Substitutions in a minibinder designed against RecJ

The target is a sequence from the bacterial single-stranded-DNA-specific exonuclease RecJ, possibly a single domain: MTLQMLHKEYRVDKTRIGFIKFIFEAYEGIAVVTTLDARTGHVRFAIAPDQVEEAFQIIADLKKDVEFHAL

The starting binder is a helical protein of 90 residues: MSPIERRKLIYKILAEAYNIMAKSLKENAEEEIRKLREEVKRLATLEDAEEILKIAERIAKKFEEEGEEKDAQIVKKAVKFFKELVEELR

Here is the predicted structure of the unmutated complex.
Amino acid sequence: MTLQMLHKEYRVDKTRIGFIKFIFEAYEGIAVVTTLDARTGHVRFAIAPDQVEEAFQIIADLKKDVEFHAL
Amino acid sequence: MSPIERRKLIYKILAEAYNIMAKSLKENAEEEIRKLREEVKRLATLEDAEEILKIAERIAKKFEEEGEEKDAQIVKKAVKFFKELVEELR
Repeated sequence: MTLQMLHKEYRVDKTRIGFIKFIFEAYEGIAVVTTLDARTGHVRFAIAPDQVEEAFQIIADLKKDVEFHAL
Repeated sequence: MSPIERRKLIYKILAEAYNIMAKSLKENAEEEIRKLREEVKRLATLEDAEEILKIAERIAKKFEEEGEEKDAQIVKKAVKFFKELVEELR
């Protein structure tokens, strides 16, 4: 059985992209955050399939400080 | 302190440090940096501070290797802050 990364895309405040990337680097092994368009704040999360619950918990915590708009 | 509570403390401190150092690139943040120093000294052990420094060093190196110059600069400021703090706690 082959497991695939879960991709979730959001629009966030473009000035907070670096912070979001920093946080997911600190939580090593959960998700990779890619900037798809820095001008609009468009980011993609590539979430490890066995870490989906933790990744969304981290996103939920970040939402207390950063607006995320699901795309 | 439980292992779960310790991890939450470490990530909270890292998040605060990033935001303060990012601010310091644009405007005066000396009061926030002073408050962060006092907070970490109150809440963290030397072992906690050493782990925070190790995490920050890893991320600074990764951002630098990836060409993320602004974020690398922000995290390097945090690395310098935590290096000084660890030395103070010894």

The site is a helical stretch of the target running from Arg16 to Tyr27, plus Glu28 in the following loop. Phe19, Phe22, Ile23, Ala26 and Tyr27 offer a largely nonpolar surface, Gly18 leaves the backbone exposed, and Arg16, Lys21, Glu25 and Glu28 supply charges. The binder faces it with helices 1, 3 and 4.

All structures here are computed, as is every verdict on whether binding goes up, goes down or holds steady; nothing was measured. Each design is compared with the parent, meaning the best design up to that point. Substitutions are always in the binder.

The first design combines Tyr11→Ile in helix 1 with Val75→Tyr in helix 4, and this variant is predicted to lose a great deal of affinity. In the parent, Tyr11 lies against the target's Ala26 and Tyr27, while Val75 touches its Phe22. The variant cannot be placed reliably on the target, so there are no new contacts to read. A tyrosine may be too large for the space Val75 fills, but the two effects cannot be separated.

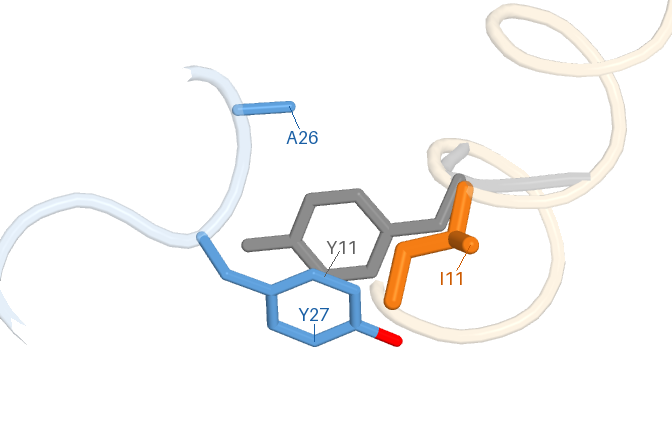
Tyr11→Ile laid onto the parent's pose beside target Ala26 and Tyr27, with the old side chain in gray, the new one in orange and target residues in blue. Each close-up shows one of several predicted models, with close polar atoms joined by dashes; the description keeps to bonds found in a majority of the models.

For Tyr11→Ala with Ile59→Val, the model reports impaired binding. Ala11 still reaches the target's Tyr27, and Val59 in helix 3 still meets Phe22 and Glu25, but both shortened side chains let go of Ala26. The binder's Arg7 picks up packing against target Tyr27 and a salt bridge to target Glu54, evidently without making up the difference. Leaving Ala26 less well covered is a plausible cause.

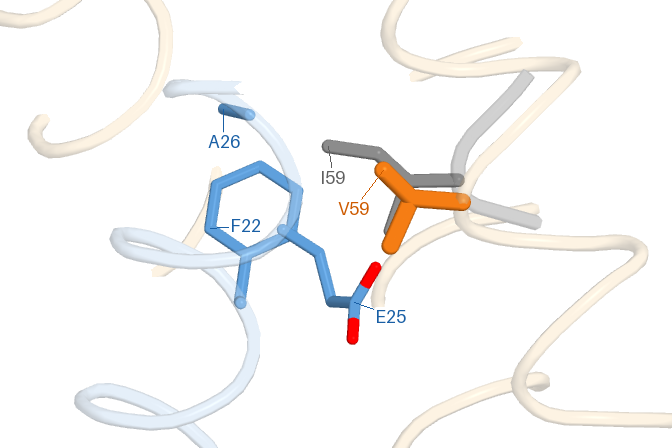
Ile59→Val with the target's Phe22, Glu25 and Ala26.

Pairing Tyr11→Phe with Tyr18→Asn is computed to be very harmful to binding. The parent's Tyr18, in helix 1, spreads over the target's Gly18, Phe19 and Phe22 and hydrogen bonds to the backbone of Phe19. No dependable complex emerges for the variant. Phenylalanine only removes a hydroxyl at 11, whereas asparagine replaces a whole ring with a small polar group, so I would suspect position 18, though this pair cannot prove it.

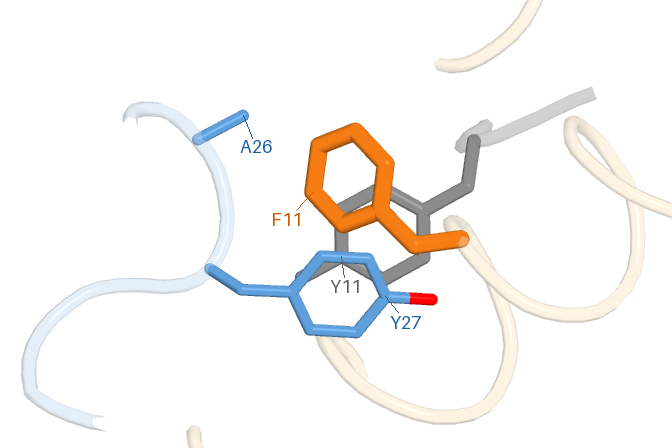
Tyr11→Phe next to target residues Ala26 and Tyr27.

What Tyr18→Phe and Lys62→Gln produce together is much weaker predicted binding. Phe18 covers the same target residues as the tyrosine but cannot make its hydrogen bond. In helix 3, Gln62 trades the lysine's packing and salt bridge with target Glu25 for a neutral hydrogen bond. Elsewhere, binder Tyr11 gains a hydrogen bond to the backbone of Ala26, and binder Glu66 pairs with target Lys21. Despite those gains, losing the hydroxyl, the positive charge or both appears costly.

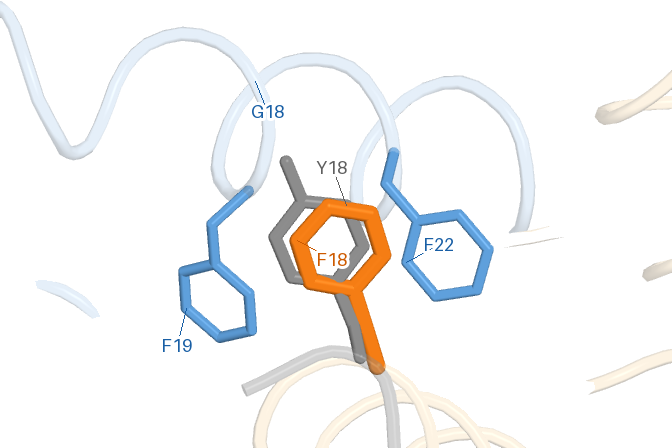
Tyr18→Phe against Gly18, Phe19 and Phe22 of the target.

Put simply, Ala15→Lys with Ile59→Thr is expected to make the binder stick far less tightly. Ala15, in helix 1, rests on the target's Phe19. Lysine keeps that contact and extends to a salt bridge with target Asp65, while Thr59 loses Ala26, as valine did. The binder's Tyr11 leaves Ala26 and Tyr27 for target Ile23 and the backbone of Asp61, and its Tyr18 loses the backbone hydrogen bond. This suggests that helix 1 has shifted, and that a new salt bridge is poor compensation for disturbed packing.

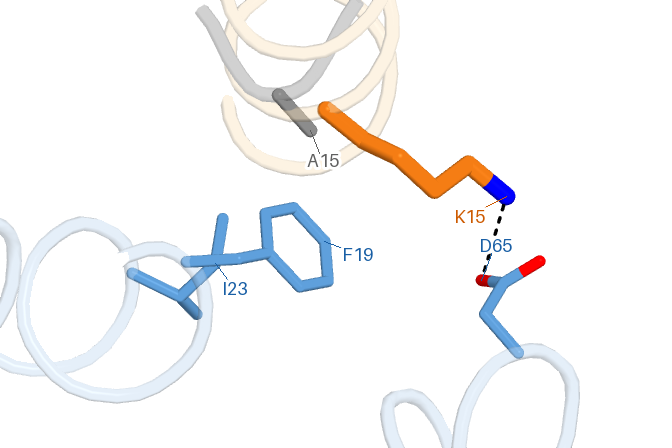
Ala15→Lys with the target's Phe19, Ile23 and Asp65.

The Ala15→Gly variant loses predicted affinity. Where alanine sat against the target's Phe19, glycine only grazes Phe19, Phe22 and Ile23. As a lone substitution, this shows that even a methyl group can matter. It probably fills a small nonpolar gap, and alanine also supports a helix better than glycine does.

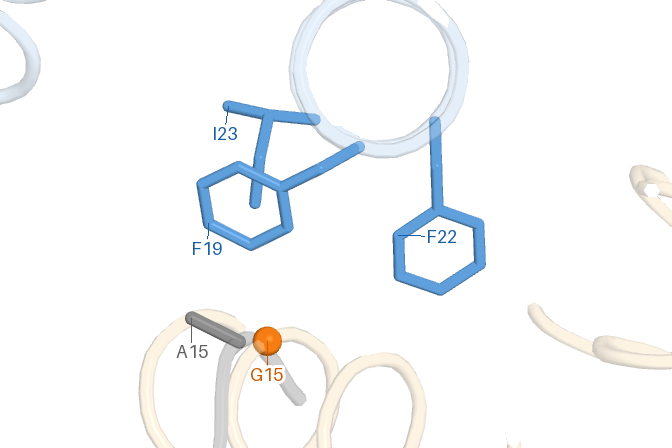
Ala15→Gly near target Phe19, Phe22 and Ile23.

With Leu14→Phe and Val75→Tyr, the model returns severely impaired binding. Leu14 from helix 1 and Val75 from helix 4 both contact the target's Phe22 in the parent, and the variant has no trustworthy pose. Putting larger rings at both positions probably crowds Phe22 or the binder's own core. Tyr75 has now appeared in two such designs, though never alone.

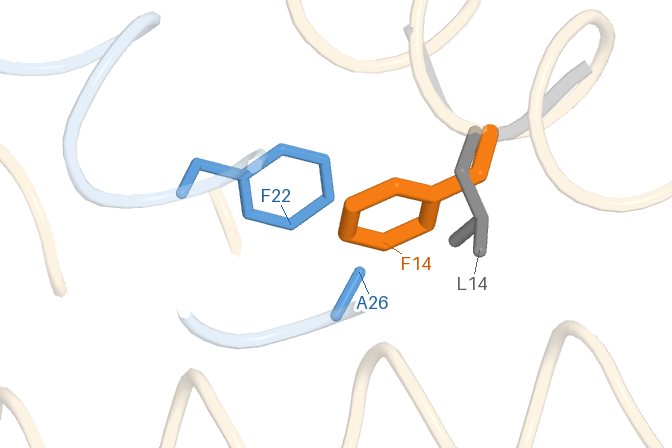
Leu14→Phe overlaid on the parent's pose, with target Phe22 and Ala26.

In the calculation, Tyr11→Phe plus Ala15→Ile does great harm to binding. Phe11 keeps the target's Tyr27 but exchanges Ala26 for Ile23, and Ile15 touches Ile23 as well as Phe19. Meanwhile the binder's Tyr18 comes off the target's Gly18. Adding nonpolar contact at one spot is no guarantee of improvement: a branched side chain at 15 may wedge helix 1 away from its neighbouring contacts.

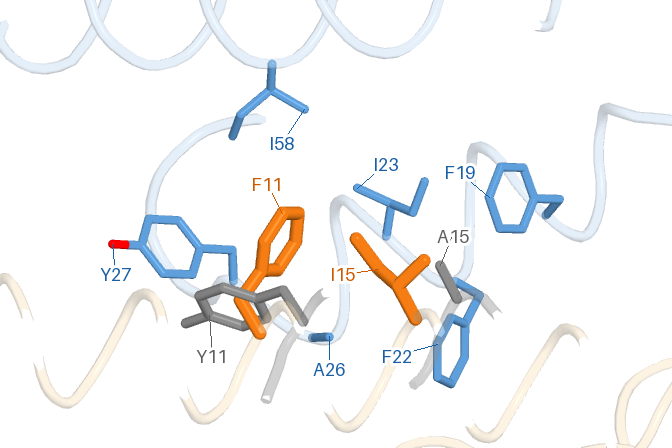
Tyr11→Phe and Ala15→Ile among the target's Phe19, Phe22, Ile23, Ala26, Tyr27 and Ile58.

Ala15→Asp on its own yields far weaker modelled binding. The alanine's contact with target Phe19 has no readable counterpart, because the variant's placement is uncertain. A carboxylate here would probably have to shed water against a nonpolar surface, with no charged partner in return. Taken together, the variants at 15 suggest a spot that wants something small and nonpolar, yet more than glycine.

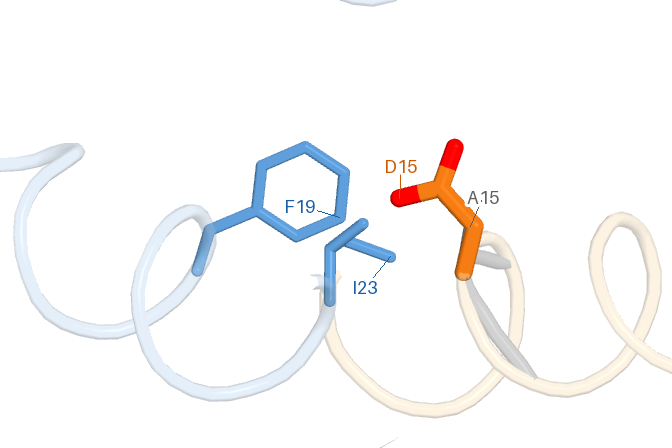
Ala15→Asp placed on the parent's pose by target Phe19 and Ile23.

Arg58→Glu, in helix 3, should make the binder hold the target much less tightly, according to the prediction. The arginine hydrogen bonds to the backbone of the target's Glu25 and lies along its Glu28. Glutamate does neither and brings a negative charge close to Glu28. The likely lesson is that this acidic edge of the site needs a hydrogen bond donor and repels another acid.

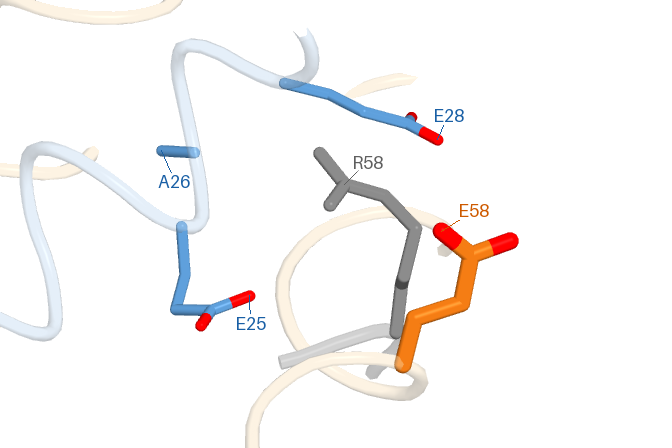
Arg58→Glu facing the target's Glu25, Ala26 and Glu28.

The variant carrying Gln73→Lys and Lys77→Leu keeps about the same predicted affinity. Both positions are in helix 4, and neither makes a lasting contact with the target before or after, which would explain why changes in charge and polarity matter so little. The parent stays as it is.

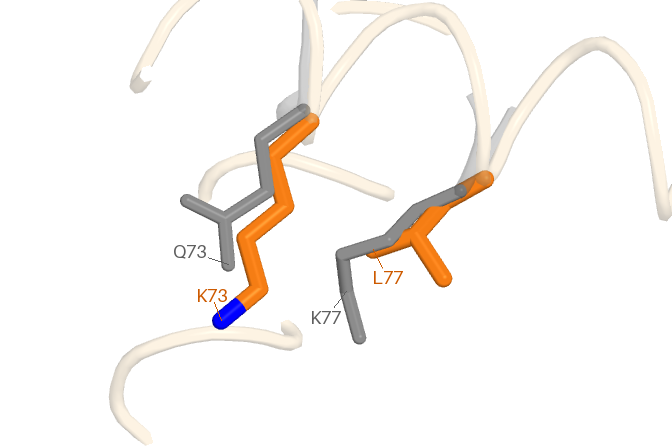
Gln73→Lys and Lys77→Leu, with no target residue near enough to draw.

For Glu68→Leu with Asp71→Glu, the model indicates improved binding. Glu68, in the loop before helix 4, had a salt bridge with the target's Lys21, which leucine merely brushes. Glu71 in helix 4 sits against target Gly18, as the aspartate did. The binder's Tyr18 also loses its backbone hydrogen bond, so neither that bond nor the salt bridge seems essential. The contacts do not explain the gain, and neither substitution can be credited alone. Both carry forward in the new parent.

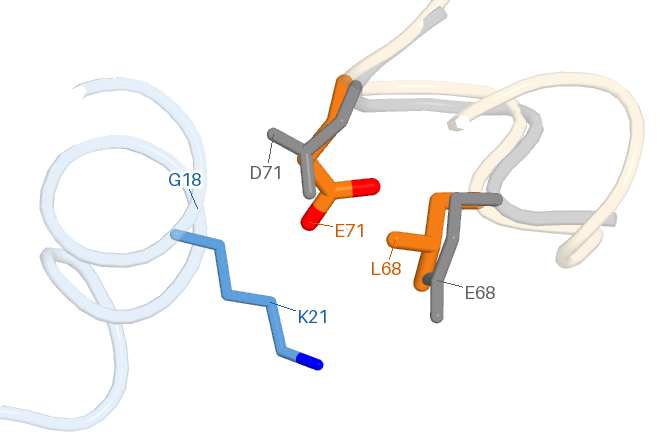
Asp71→Glu and Glu68→Leu with target Gly18 and Lys21.

The combination of Tyr18→Ile and Ile59→Tyr is predicted to be highly detrimental to binding. It takes away the ring lying over the target's Gly18, Phe19 and Phe22, and inserts a ring where isoleucine fitted among Phe22, Glu25 and Ala26. The model finds no convincing arrangement for the complex. A gap at one position and crowding at the other are both reasonable guesses.

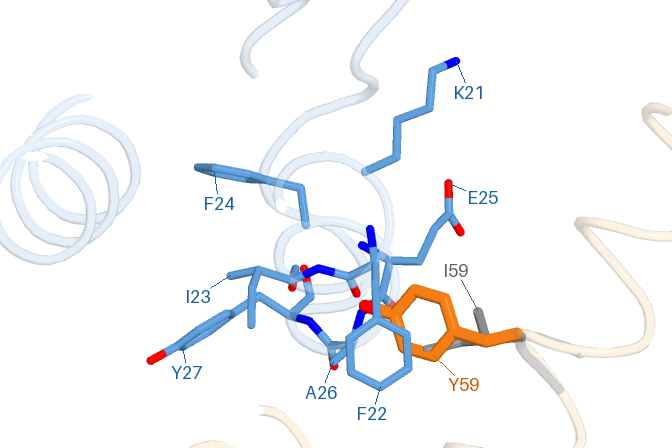
Ile59→Tyr superimposed on the parent's pose, alongside the target stretch from Lys21 to Tyr27.

What Tyr11→Val brings is tighter computed binding. Although much smaller than tyrosine, valine retains contact with both Ala26 and Tyr27 of the target. The binder's Arg7 now packs against Tyr27, and its Arg58 gains a salt bridge with target Glu25. My reading is that valine makes room for Arg7, as alanine seemed to, while remaining large enough to reach Ala26. The similar isoleucine was only tried alongside Tyr75, so that result says little about position 11. Val11 joins Leu68 and Glu71 in the parent.

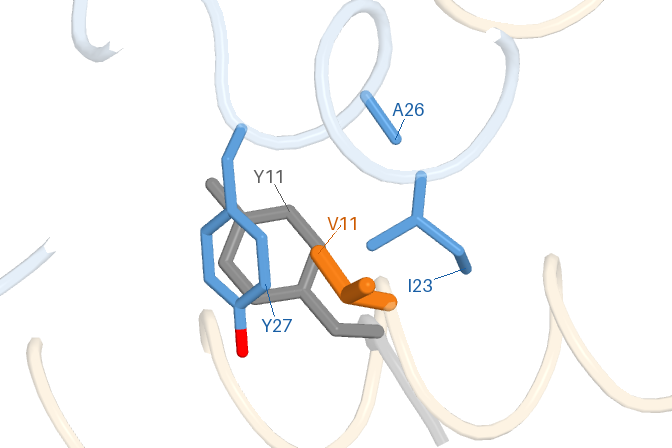
Tyr11→Val with the target's Ile23, Ala26 and Tyr27.

In plain terms, Arg7→Lys in helix 1 is expected to leave the binder sticking about as well as before. Arginine lies against the target's Tyr27 and hydrogen bonds to its backbone. Lysine keeps the packing and donates to the backbone of Ala26 instead, while binder Val11 adds contact with target Ile23. Either long, basic side chain seems able to serve at the end of the target helix. The parent keeps Arg7.

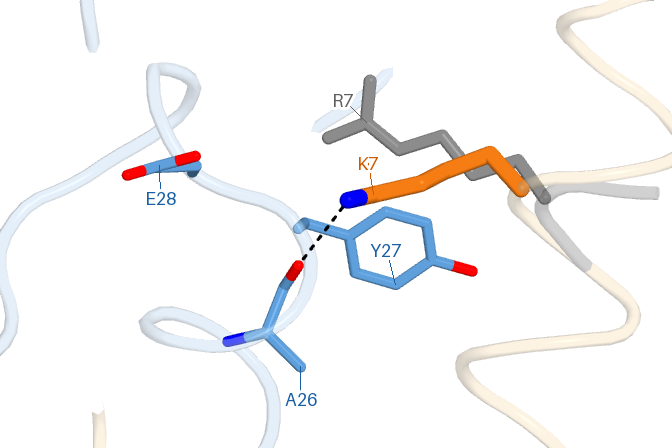
Arg7→Lys beside target Ala26, Tyr27 and Glu28.

The Tyr18→Val variant suffers a large drop in predicted affinity. Valine reaches the target's Phe22 but leaves Gly18 and Phe19, and the binder's Val75 loses Phe22 as well. The parent already lacks the backbone hydrogen bond here, so this single substitution points to the reach of the ring, which can lie across the flat patch that a glycine leaves on a helix. Ring size may not be the whole story, since the Phe18 design also fared badly, albeit with Lys62 changed too.

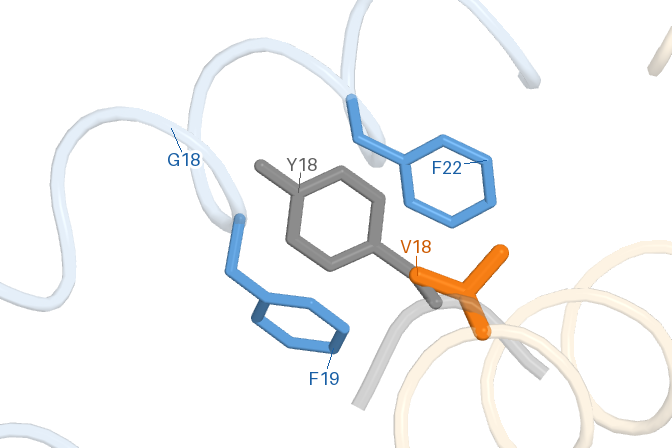
Tyr18→Val opposite the target's Gly18, Phe19 and Phe22.

For Arg7→Leu with Glu71→Pro, the modelled result is greatly impaired binding. In the parent, Arg7 packs and hydrogen bonds at the target's Tyr27, while Glu71 by now only skims Gly18. The variant gives no credible complex. Leucine cannot supply the side-chain hydrogen bond, and proline may distort helix 4, so either could be responsible.

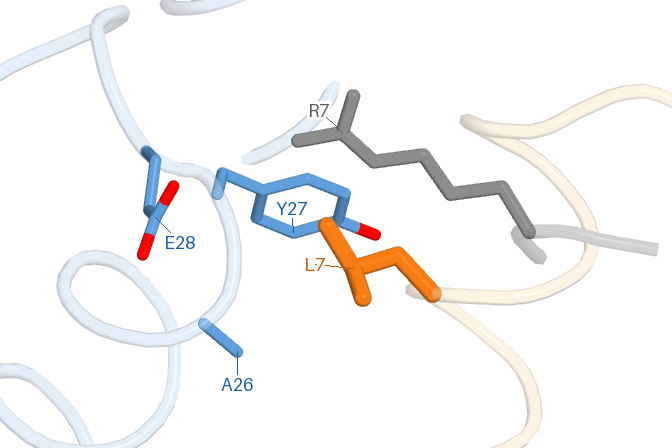
Arg7→Leu set onto the parent's pose near target Ala26, Tyr27 and Glu28.

The best design overall carries Tyr11→Val, Glu68→Leu and Asp71→Glu. It is predicted to bind far better than the starting binder, with a confidently modelled interface: MSPIERRKLIVKILAEAYNIMAKSLKENAEEEIRKLREEVKRLATLEDAEEILKIAERIAKKFEEEGLEKEAQIVKKAVKFFKELVEELR

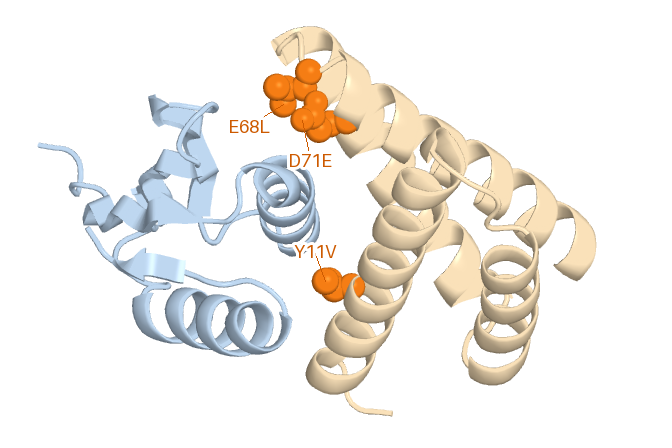
The final complex, with the target in pale blue, the binder in pale orange and side chains that differ from the start as orange spheres.

For this target, the predictions favor a close nonpolar fit along the helix. On binder helix 1, that means compact Val11 against Ala26 and Tyr27, Ala15 against Phe19, and the broad ring of Tyr18 across Gly18, Phe19 and Phe22. Binder Leu14, Ile59, Phe63 and Val75 gather around the target's Phe22, with Ile55 and Ile59 covering Ala26, although these positions were either untested or changed only in pairs.

At the edge, the predictions favor long, positive side chains: arginine or lysine at binder position 7 by the target's Tyr27, Arg58 pairing with Glu25 and Glu28, and probably Lys62 by Glu25. Leu68 and Glu71 are favored as a pair, while 73 and 77 appear to have some freedom. They argue against glycine or aspartate at 15, a short side chain at 18 and an acid at 58. With less certainty, because the substitutions came in pairs, they also discourage bulk at 15, shrinking Ile59, new rings at 14, 59 or 75, and leucine at 7 or proline at 71.